# Mutating a minibinder against a Bacteroidota pyrophosphokinase

Target, 2-amino-4-hydroxy-6-hydroxymethyldihydropteridine pyrophosphokinase from Bacteroidota: MLNIYLGIGGNLGNRLENIRKVITLISERIAVPEKVSPIYLSEPWGFDHAKYFTNAVIKLNTDLLEDDVLKIILEIEKELKRIRTKSGYQGRTMDIDILYFGDKEIKRDNLEIPHPRIKDRLFVLLPLKDIEPSFIDPISKVNIIQMLESCNDKGKIKRLRYGA

Starting binder, 81 residues: QSEAEKMLEELKEIAAEMLEELKEILPEETYKEVEKEFKELEEEFEKLMKKYAKGEVPISRLRLKYWQAKLKFLEIFEKNQ

The predicted pose of the binder on its target:
Amino acid sequence: MLNIYLGIGGNLGNRLENIRKVITLISERIAVPEKVSPIYLSEPWGFDHAKYFTNAVIKLNTDLLEDDVLKIILEIEKELKRIRTKSGYQGRTMDIDILYFGDKEIKRDNLEIPHPRIKDRLFVLLPLKDIEPSFIDPISKVNIIQMLESCNDKGKIKRLRYGA
Amino acid sequence: QSEAEKMLEELKEIAAEMLEELKEILPEETYKEVEKEFKELEEEFEKLMKKYAKGEVPISRLRLKYWQAKLKFLEIFEKNQ
Repeated sequence: MLNIYLGIGGNLGNRLENIRKVITLISERIAVPEKVSPIYLSEPWGFDHAKYFTNAVIKLNTDLLEDDVLKIILEIEKELKRIRTKSGYQGRTMDIDILYFGDKEIKRDNLEIPHPRIKDRLFVLLPLKDIEPSFIDPISKVNIIQMLESCNDKGKIKRLRYGA
Repeated sequence: QSEAEKMLEELKEIAAEMLEELKEILPEETYKEVEKEFKELEEEFEKLMKKYAKGEVPISRLRLKYWQAKLKFLEIFEKNQ
């Protein structure tokens, strides 16, 4: 079994309810999370409040292979799009990204692990630090604090209190 | 203290902290509705703990209920601010 990390985010509909639904579906089809990060809100300076993103990182332990996990998360994303109401919301319902898959390094047309944009995203690095304060990137050997210090993400970000 | 007992303790602590804050800002009727919702979630977890203790469900089902309850607390809390 390997430890894997998934990023979950979206800006459409009831965002907290959608994160809860994603965690339920992941638990049924992959594994119940060992850790779920606090939720973060991404609010670019001066933009419409209705378009903020919610983000979390979760840690799982699984015997599934990376291609099996990829297939399952793509199916979950499609199901959430099909469940959308006639409310007229447009944008991203929920995106699920494979961030890390044990210490594997994979670079294919349909799959890149570790995820190529982790180092540029506060909404990944902050929740990852919350659940793994001693995290070391398996490829670069850089720890999470050093990754945060090098991050040039200029987006405004807020941690919701009370975890999850 | 077992993992199950630790999870319940954490749920009760989070709920108590949220309710303390909401009491200061919500009308009494709305506060009582939220308090009832939080209590119901705690009771659902406690029921599942009993099934787990009897060997009727695996620890993974209890962990899932724990995450679902925490996220539901947060959803209700954010809605009422």

The site spans a target helix (L16 to S27), a strand (E34 to V36) with nearby loop residues V32, P33 and I39, and the tail from L160 to A164. The binder's third helix supplies most contacts, while its first helix meets target R161 and Y162.

Nothing here was tested in the lab: all structures and effects on binding are computed predictions. Each mutant is made from the best design so far, called the reference, and compared with it. Mutations are always in the binder.

## 1. L64->I/E78->D

Binder L64 rests on target S27 and V32, and binder E78 on target L16 and L160. The mutant ranks far lower and is dropped.

I64 keeps both partners, but the shorter D78 no longer reaches L160. Binder W67 also loses target K35, and binder E75 loses target L16, although binder K70 gains a hydrogen bond to the target's A164 backbone. Thinner packing may be the cause, but the two mutations cannot be separated.

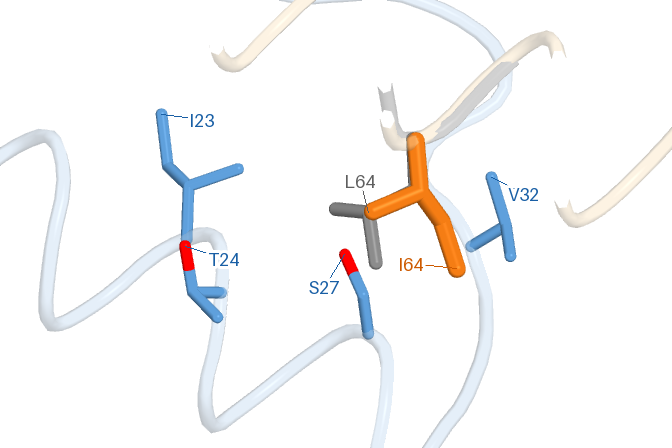
L64->I near target I23, T24, S27 and V32, with the old side chain gray, the new one orange and target residues blue. In every panel, a dashed line is a polar contact in that particular model; the text counts only contacts that most of the models share.

## 2. L71->I

Binder L71 lies against target R20. Predicted binding is improved, and this mutant becomes the reference.

I71 touches the same arginine. Elsewhere, binder S60 picks up target V32, and binder E75 gives up a hydrogen bond to target N14. The branched isoleucine may fit R20's aliphatic stem better, though the contacts do not settle this.

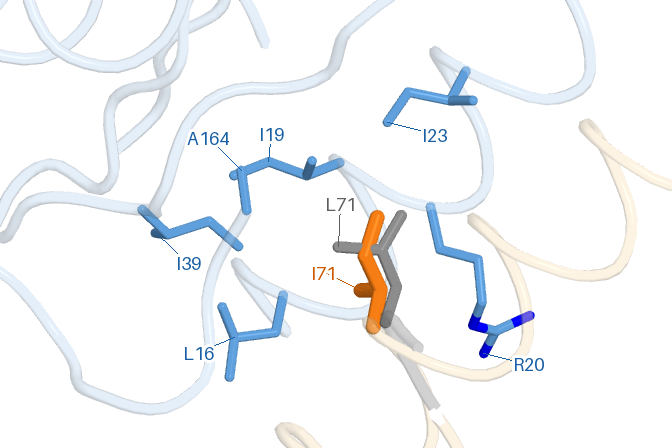
L71->I among target L16, I19, R20 and I23.

## 3. R63->E/L64->Y

Binder R63 only grazes target V32, while L64 sits on target S27 and V32. The pair is predicted to bind much worse and is discarded.

E63 forms a salt bridge with target K35, and Y64 extends to target I23, P33 and V36. However, binder W67 loses K35 and its hydrogen bond to the P33 backbone, and binder S60 leaves V32. The bulky tyrosine may displace W67, though the glutamate could also contribute.

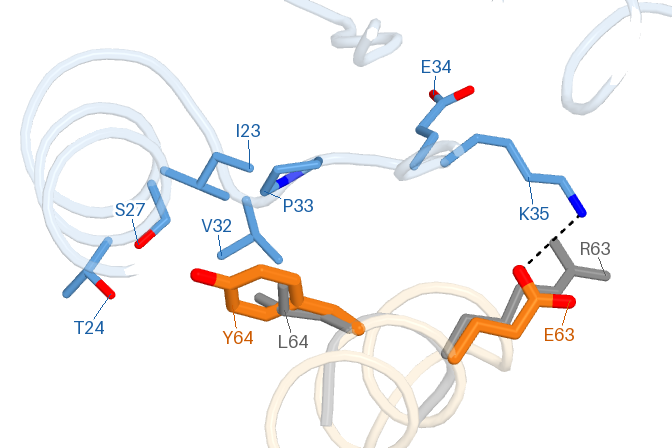
R63->E/L64->Y near target I23, S27, V32, P33 and K35, with the old binder overlaid on the new pose.

## 4. I14->L/Q68->A

Binder I14 touches target Y162. Binder Q68 lies along target R20 and hydrogen-bonds to target T24. Predicted binding is sharply reduced, so the reference stands.

L14 still meets Y162 and A68 still meets R20, but the T24 bond is gone. Alanine may leave too much empty space against the target helix, although an effect of L14 cannot be excluded.

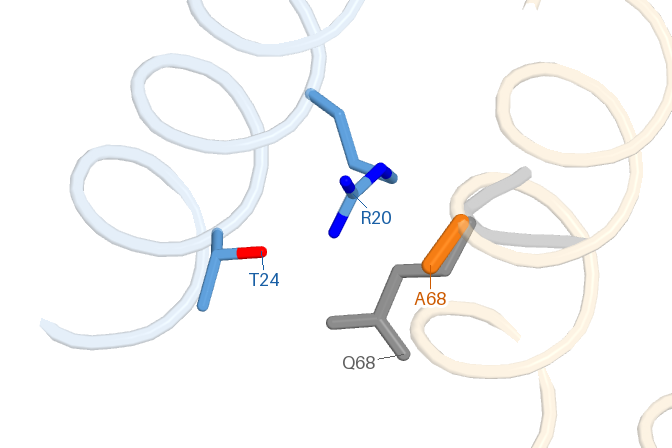
Q68->A beside target R20 and T24.

## 5. L74->Q

Binder L74 contacts target L16 and L160. With glutamine here the design ranks lower and is set aside.

Q74 keeps both neighbors, but places a polar amide between leucines, which probably costs solvation energy. Binder I71 gains target L16 and I39, while binder L64, W67 and F77 lose their links to target V32, P33 and Y162, respectively.

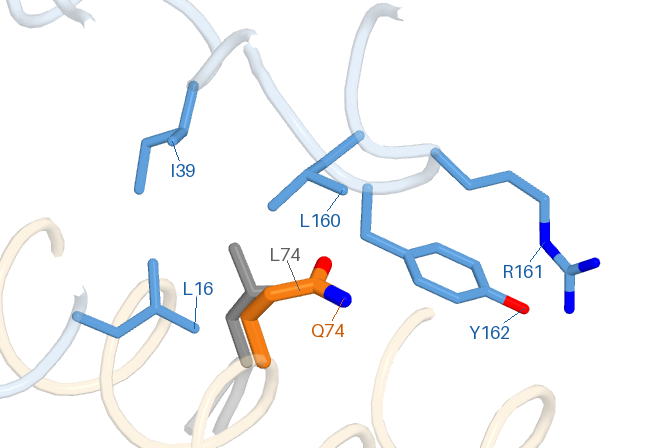
L74->Q among target L16, I39, L160 and Y162.

## 6. L74->D

The same leucine, lying against target L16 and L160, now becomes an acid. This mutant is predicted to bind worse and is not kept.

D74 leaves L16, stays on L160 and turns to target Y162, hydrogen-bonding to its backbone. Binder F77 again loses Y162. New hydrogen bonds, here and elsewhere, apparently do not repay the cost of putting a charge on a nonpolar patch.

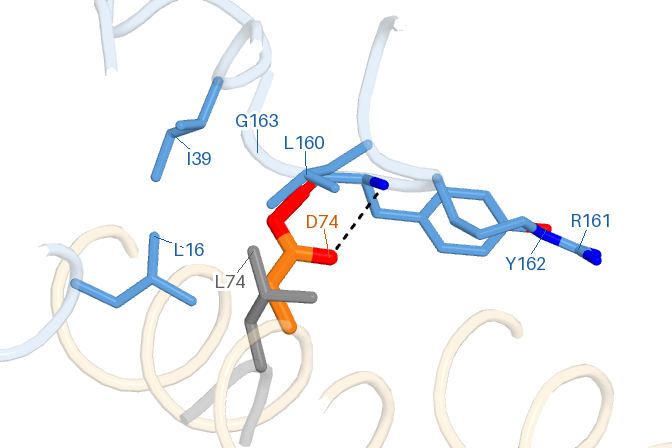
L74->D near target L16, L160, Y162 and G163.

## 7. I71->V/F77->W

Binder I71 rests on target R20, and binder F77 on target Y162. The result ranks far below the reference, which is retained.

Both new side chains keep those partners, but binder W67 loses its hydrogen bond to the target's P33 backbone. A smaller residue at 71 or a larger ring at 77 could shift the helix; neither is tested alone.

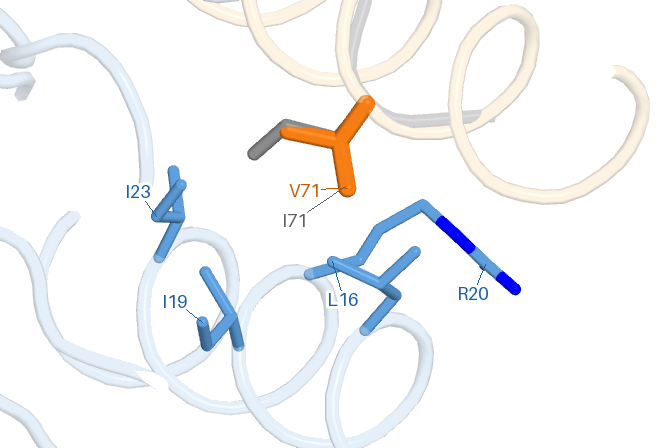
I71->V facing target L16, I19, R20 and I23.

## 8. K72->D

Binder K72 lies against target R20, bringing two positive charges together. Predicted binding is essentially unchanged, and K72 stays.

D72 makes a salt bridge with R20, but binder E75 loses its own bridge to that arginine, and binder contacts with target L16 and E17 thin out. The mutation seems to trade one acidic partner for another.

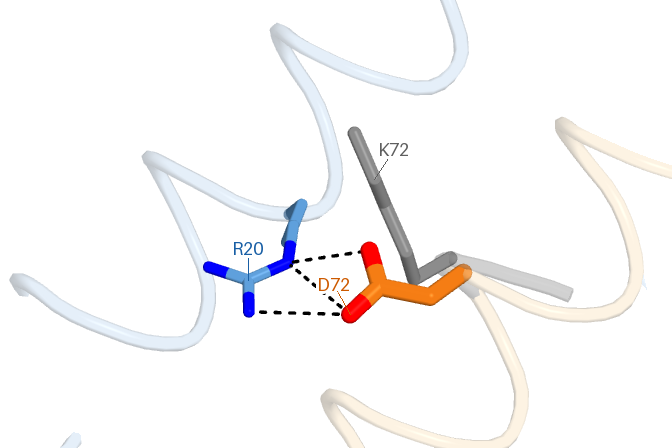
K72->D next to target R20.

## 9. K70->L

Binder K70 only brushes target Y162, G163 and A164. The mutant ranks far lower and goes no further.

No reliable pose emerges, so its contacts cannot be read. Lysine's charge or flexibility may matter beside the target's tail, but its faint contacts do not explain so large a loss.

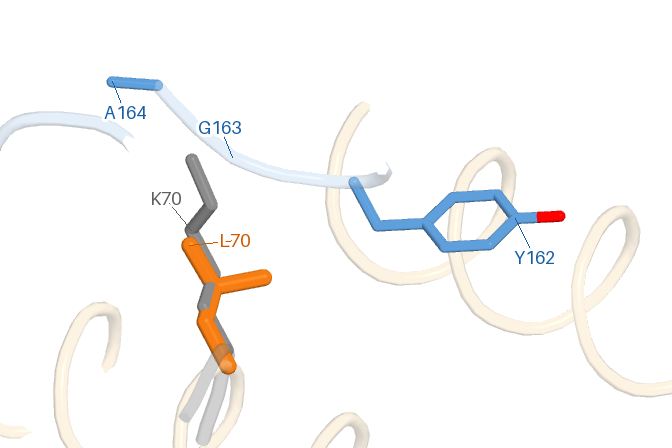
K70->L near target Y162, G163 and A164, with the mutant overlaid on the reference pose.

## 10. I14->N/Q68->L

Binder I14 sits on target Y162, while Q68 touches target R20 and hydrogen-bonds to target T24. Together the mutations rank higher, and both enter the reference.

N14 hardly reaches Y162. L68 gives up the T24 bond but contacts both R20 and target I23, and binder L74 gains target I39. Set beside mutant 4, this suggests that filling the space at 68 matters more than the hydrogen bond. Position 14 changes in both mutants, however, so the credit remains shared.

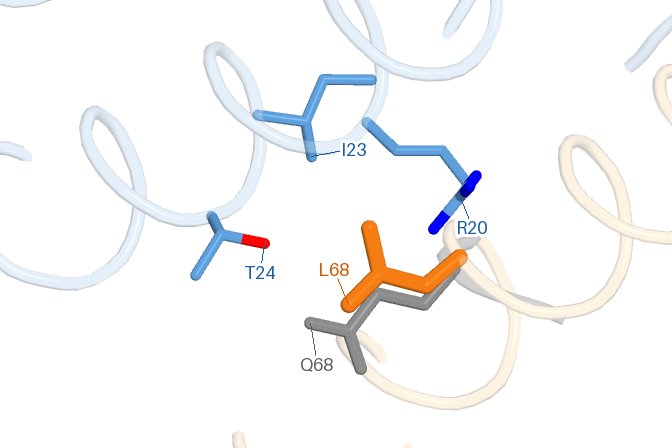
Q68->L against target R20, I23 and T24.

## 11. R63->L

Binder R63 makes only glancing contact with target V32. The leucine mutant is predicted to bind better and is carried forward.

L63 settles onto V32, with no other change in contacts. A compact nonpolar side chain probably covers this valine better than a long, charged one.

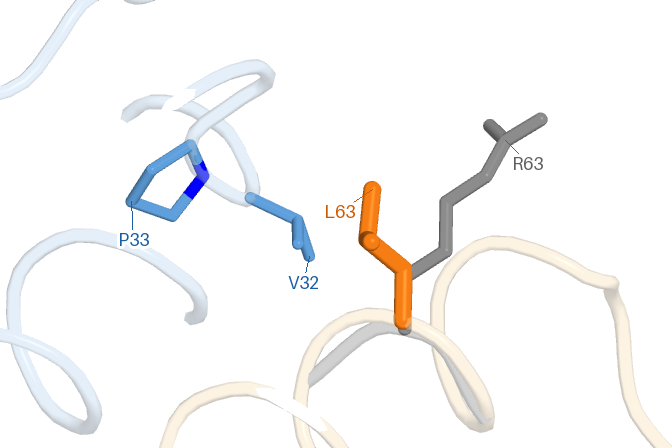
R63->L beside target V32 and P33.

## 12. E75->R

Binder E75 touches target L16 and E17, sitting close to the latter's like charge, and forms a salt bridge with target R20. Reversing its charge reduces predicted binding, so the glutamate remains.

R75 bridges to target E17 instead, and binder E78 loses target L160. R20 is left without its acidic partner, whereas in mutant 8 it found a replacement. Pairing with R20 therefore appears more valuable than pairing with E17.

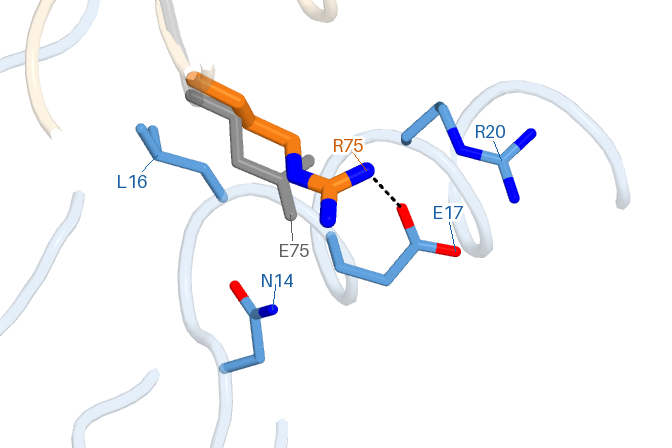
E75->R among target N14, L16, E17 and R20.

## 13. S60->N

Binder S60 touches target V32. The mutant ranks about level with the reference and is not adopted.

N60 makes the same contact, suggesting that this edge of the interface accepts either small polar residue.

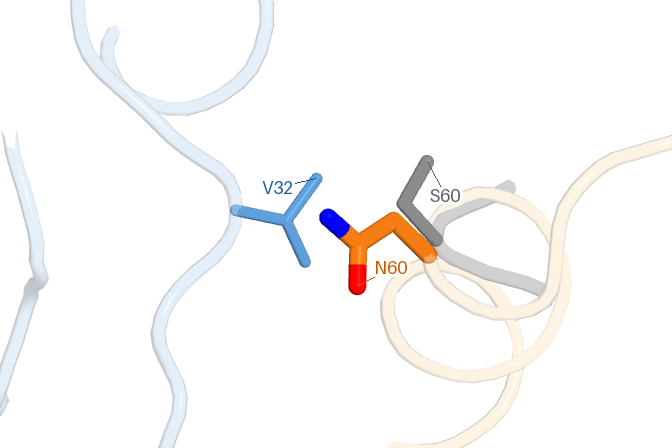
S60->N next to target V32.

## 14. L74->I

Binder L74 now contacts target L16, I39 and L160. Isoleucine leaves predicted binding about the same, and the leucine is kept.

I74 trades those partners for target Y162, while binder I71 takes over I39. Given the losses with glutamine and aspartate, nonpolar character seems to matter more here than the exact partners.

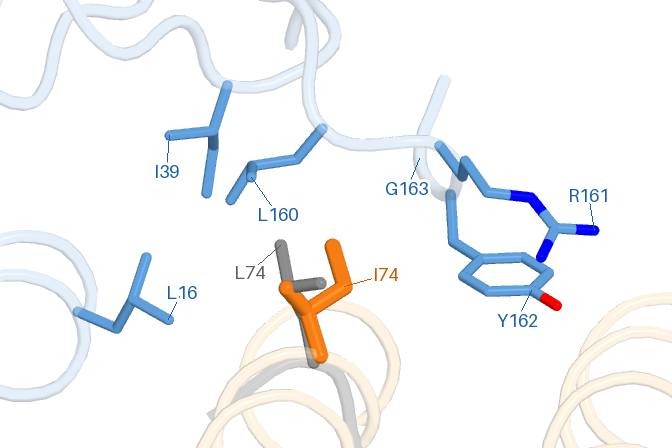
L74->I near target L16, I39, L160 and Y162.

## 15. I71->K

Binder I71 lies along target R20. With lysine in its place, predicted binding is greatly reduced, and the reference holds.

The complex has no dependable pose. A likely reason is that lysine brings positive charge against R20 at a spot that suits a nonpolar side chain.

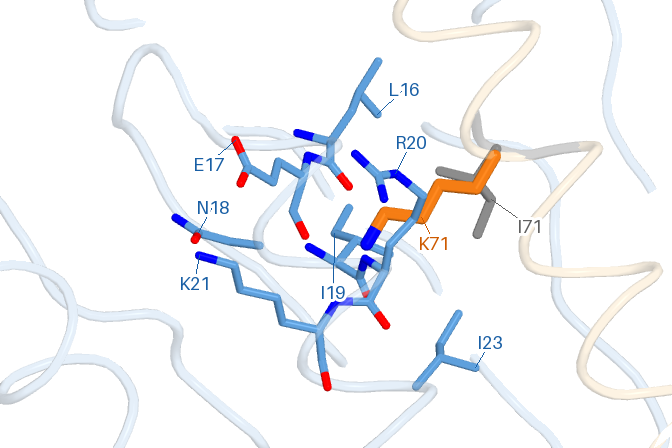
I71->K near target L16, I19, R20 and I23, with the mutant overlaid on the reference pose.

## 16. E37->Q/W67->H

Binder E37, in the second helix, has no lasting contact with the target. Binder W67 hydrogen-bonds to the target's P33 backbone and rests on target K35 and V36. The ranking is about the same, and neither mutation is kept.

Q37 likewise makes no stable contact, and H67 preserves all of tryptophan's interactions. Histidine also has a ring NH, which probably lets it do the same job.

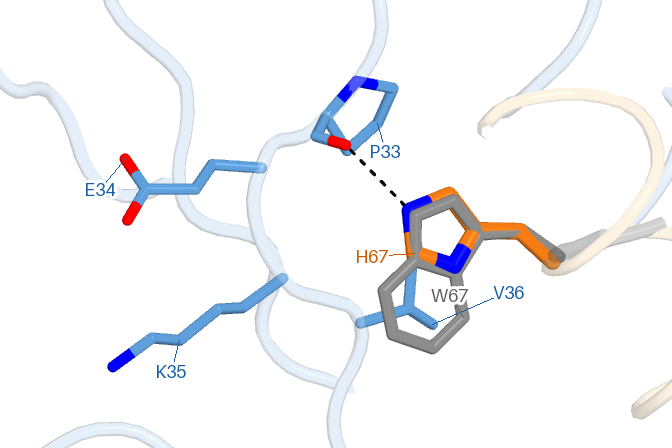
W67->H along target P33, E34, K35 and V36.

## What the target wants from a binder

The best design overall is mutant 11, carrying I14->N/R63->L/Q68->L/L71->I. It ranks far higher than the start, and its interface is predicted with confidence.

Final binder: QSEAEKMLEELKENAAEMLEELKEILPEETYKEVEKEFKELEEEFEKLMKKYAKGEVPISRLLLKYWLAKIKFLEIFEKNQ

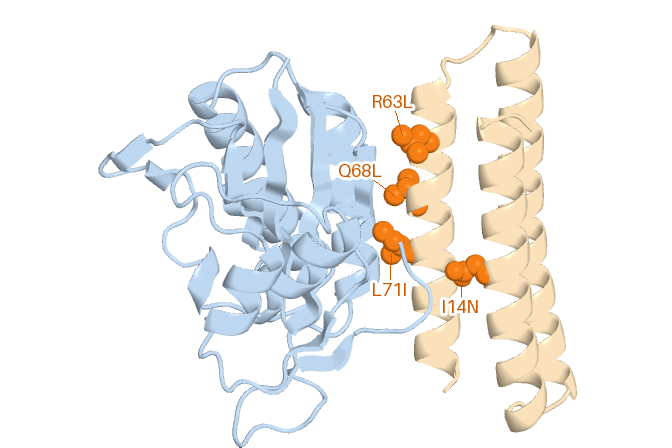
The final complex, with the target pale blue, the binder pale orange and side chains that differ from the start as orange spheres.

The predictions favor a mostly aliphatic face on the binder's third helix. Leucines at 63 and 64 cover target V32, isoleucine at 71 lies on target R20, and leucine or isoleucine at 74 faces the patch around target L16, L160 and Y162. Leucine at 68 meets target R20 and I23, though its benefit is seen only together with binder N14.

Two polar interactions appear worth preserving. One is a hydrogen bond from a ring at binder 67, tryptophan or histidine, to the target's P33 backbone; every posed mutant that loses it ranks lower. The other is an acidic partner for target R20, supplied by binder E75. At the tail, binder E17, M18, E21 and F77 surround target Y162, and E21 also pairs with target R161, though the first three are never varied.

The predictions disfavor polar residues at binder 74, lysine at 71, arginine at 75 and leucine in place of K70. Substitutions at 64, 77 and 78, alanine at 68 and valine at 71 appear only in poorly ranked pairs, so each is suspect without being individually to blame. Binder positions 60 and 72 tolerate the changes tried. Added salt bridges or hydrogen bonds bring no predicted gain when they displace existing contacts.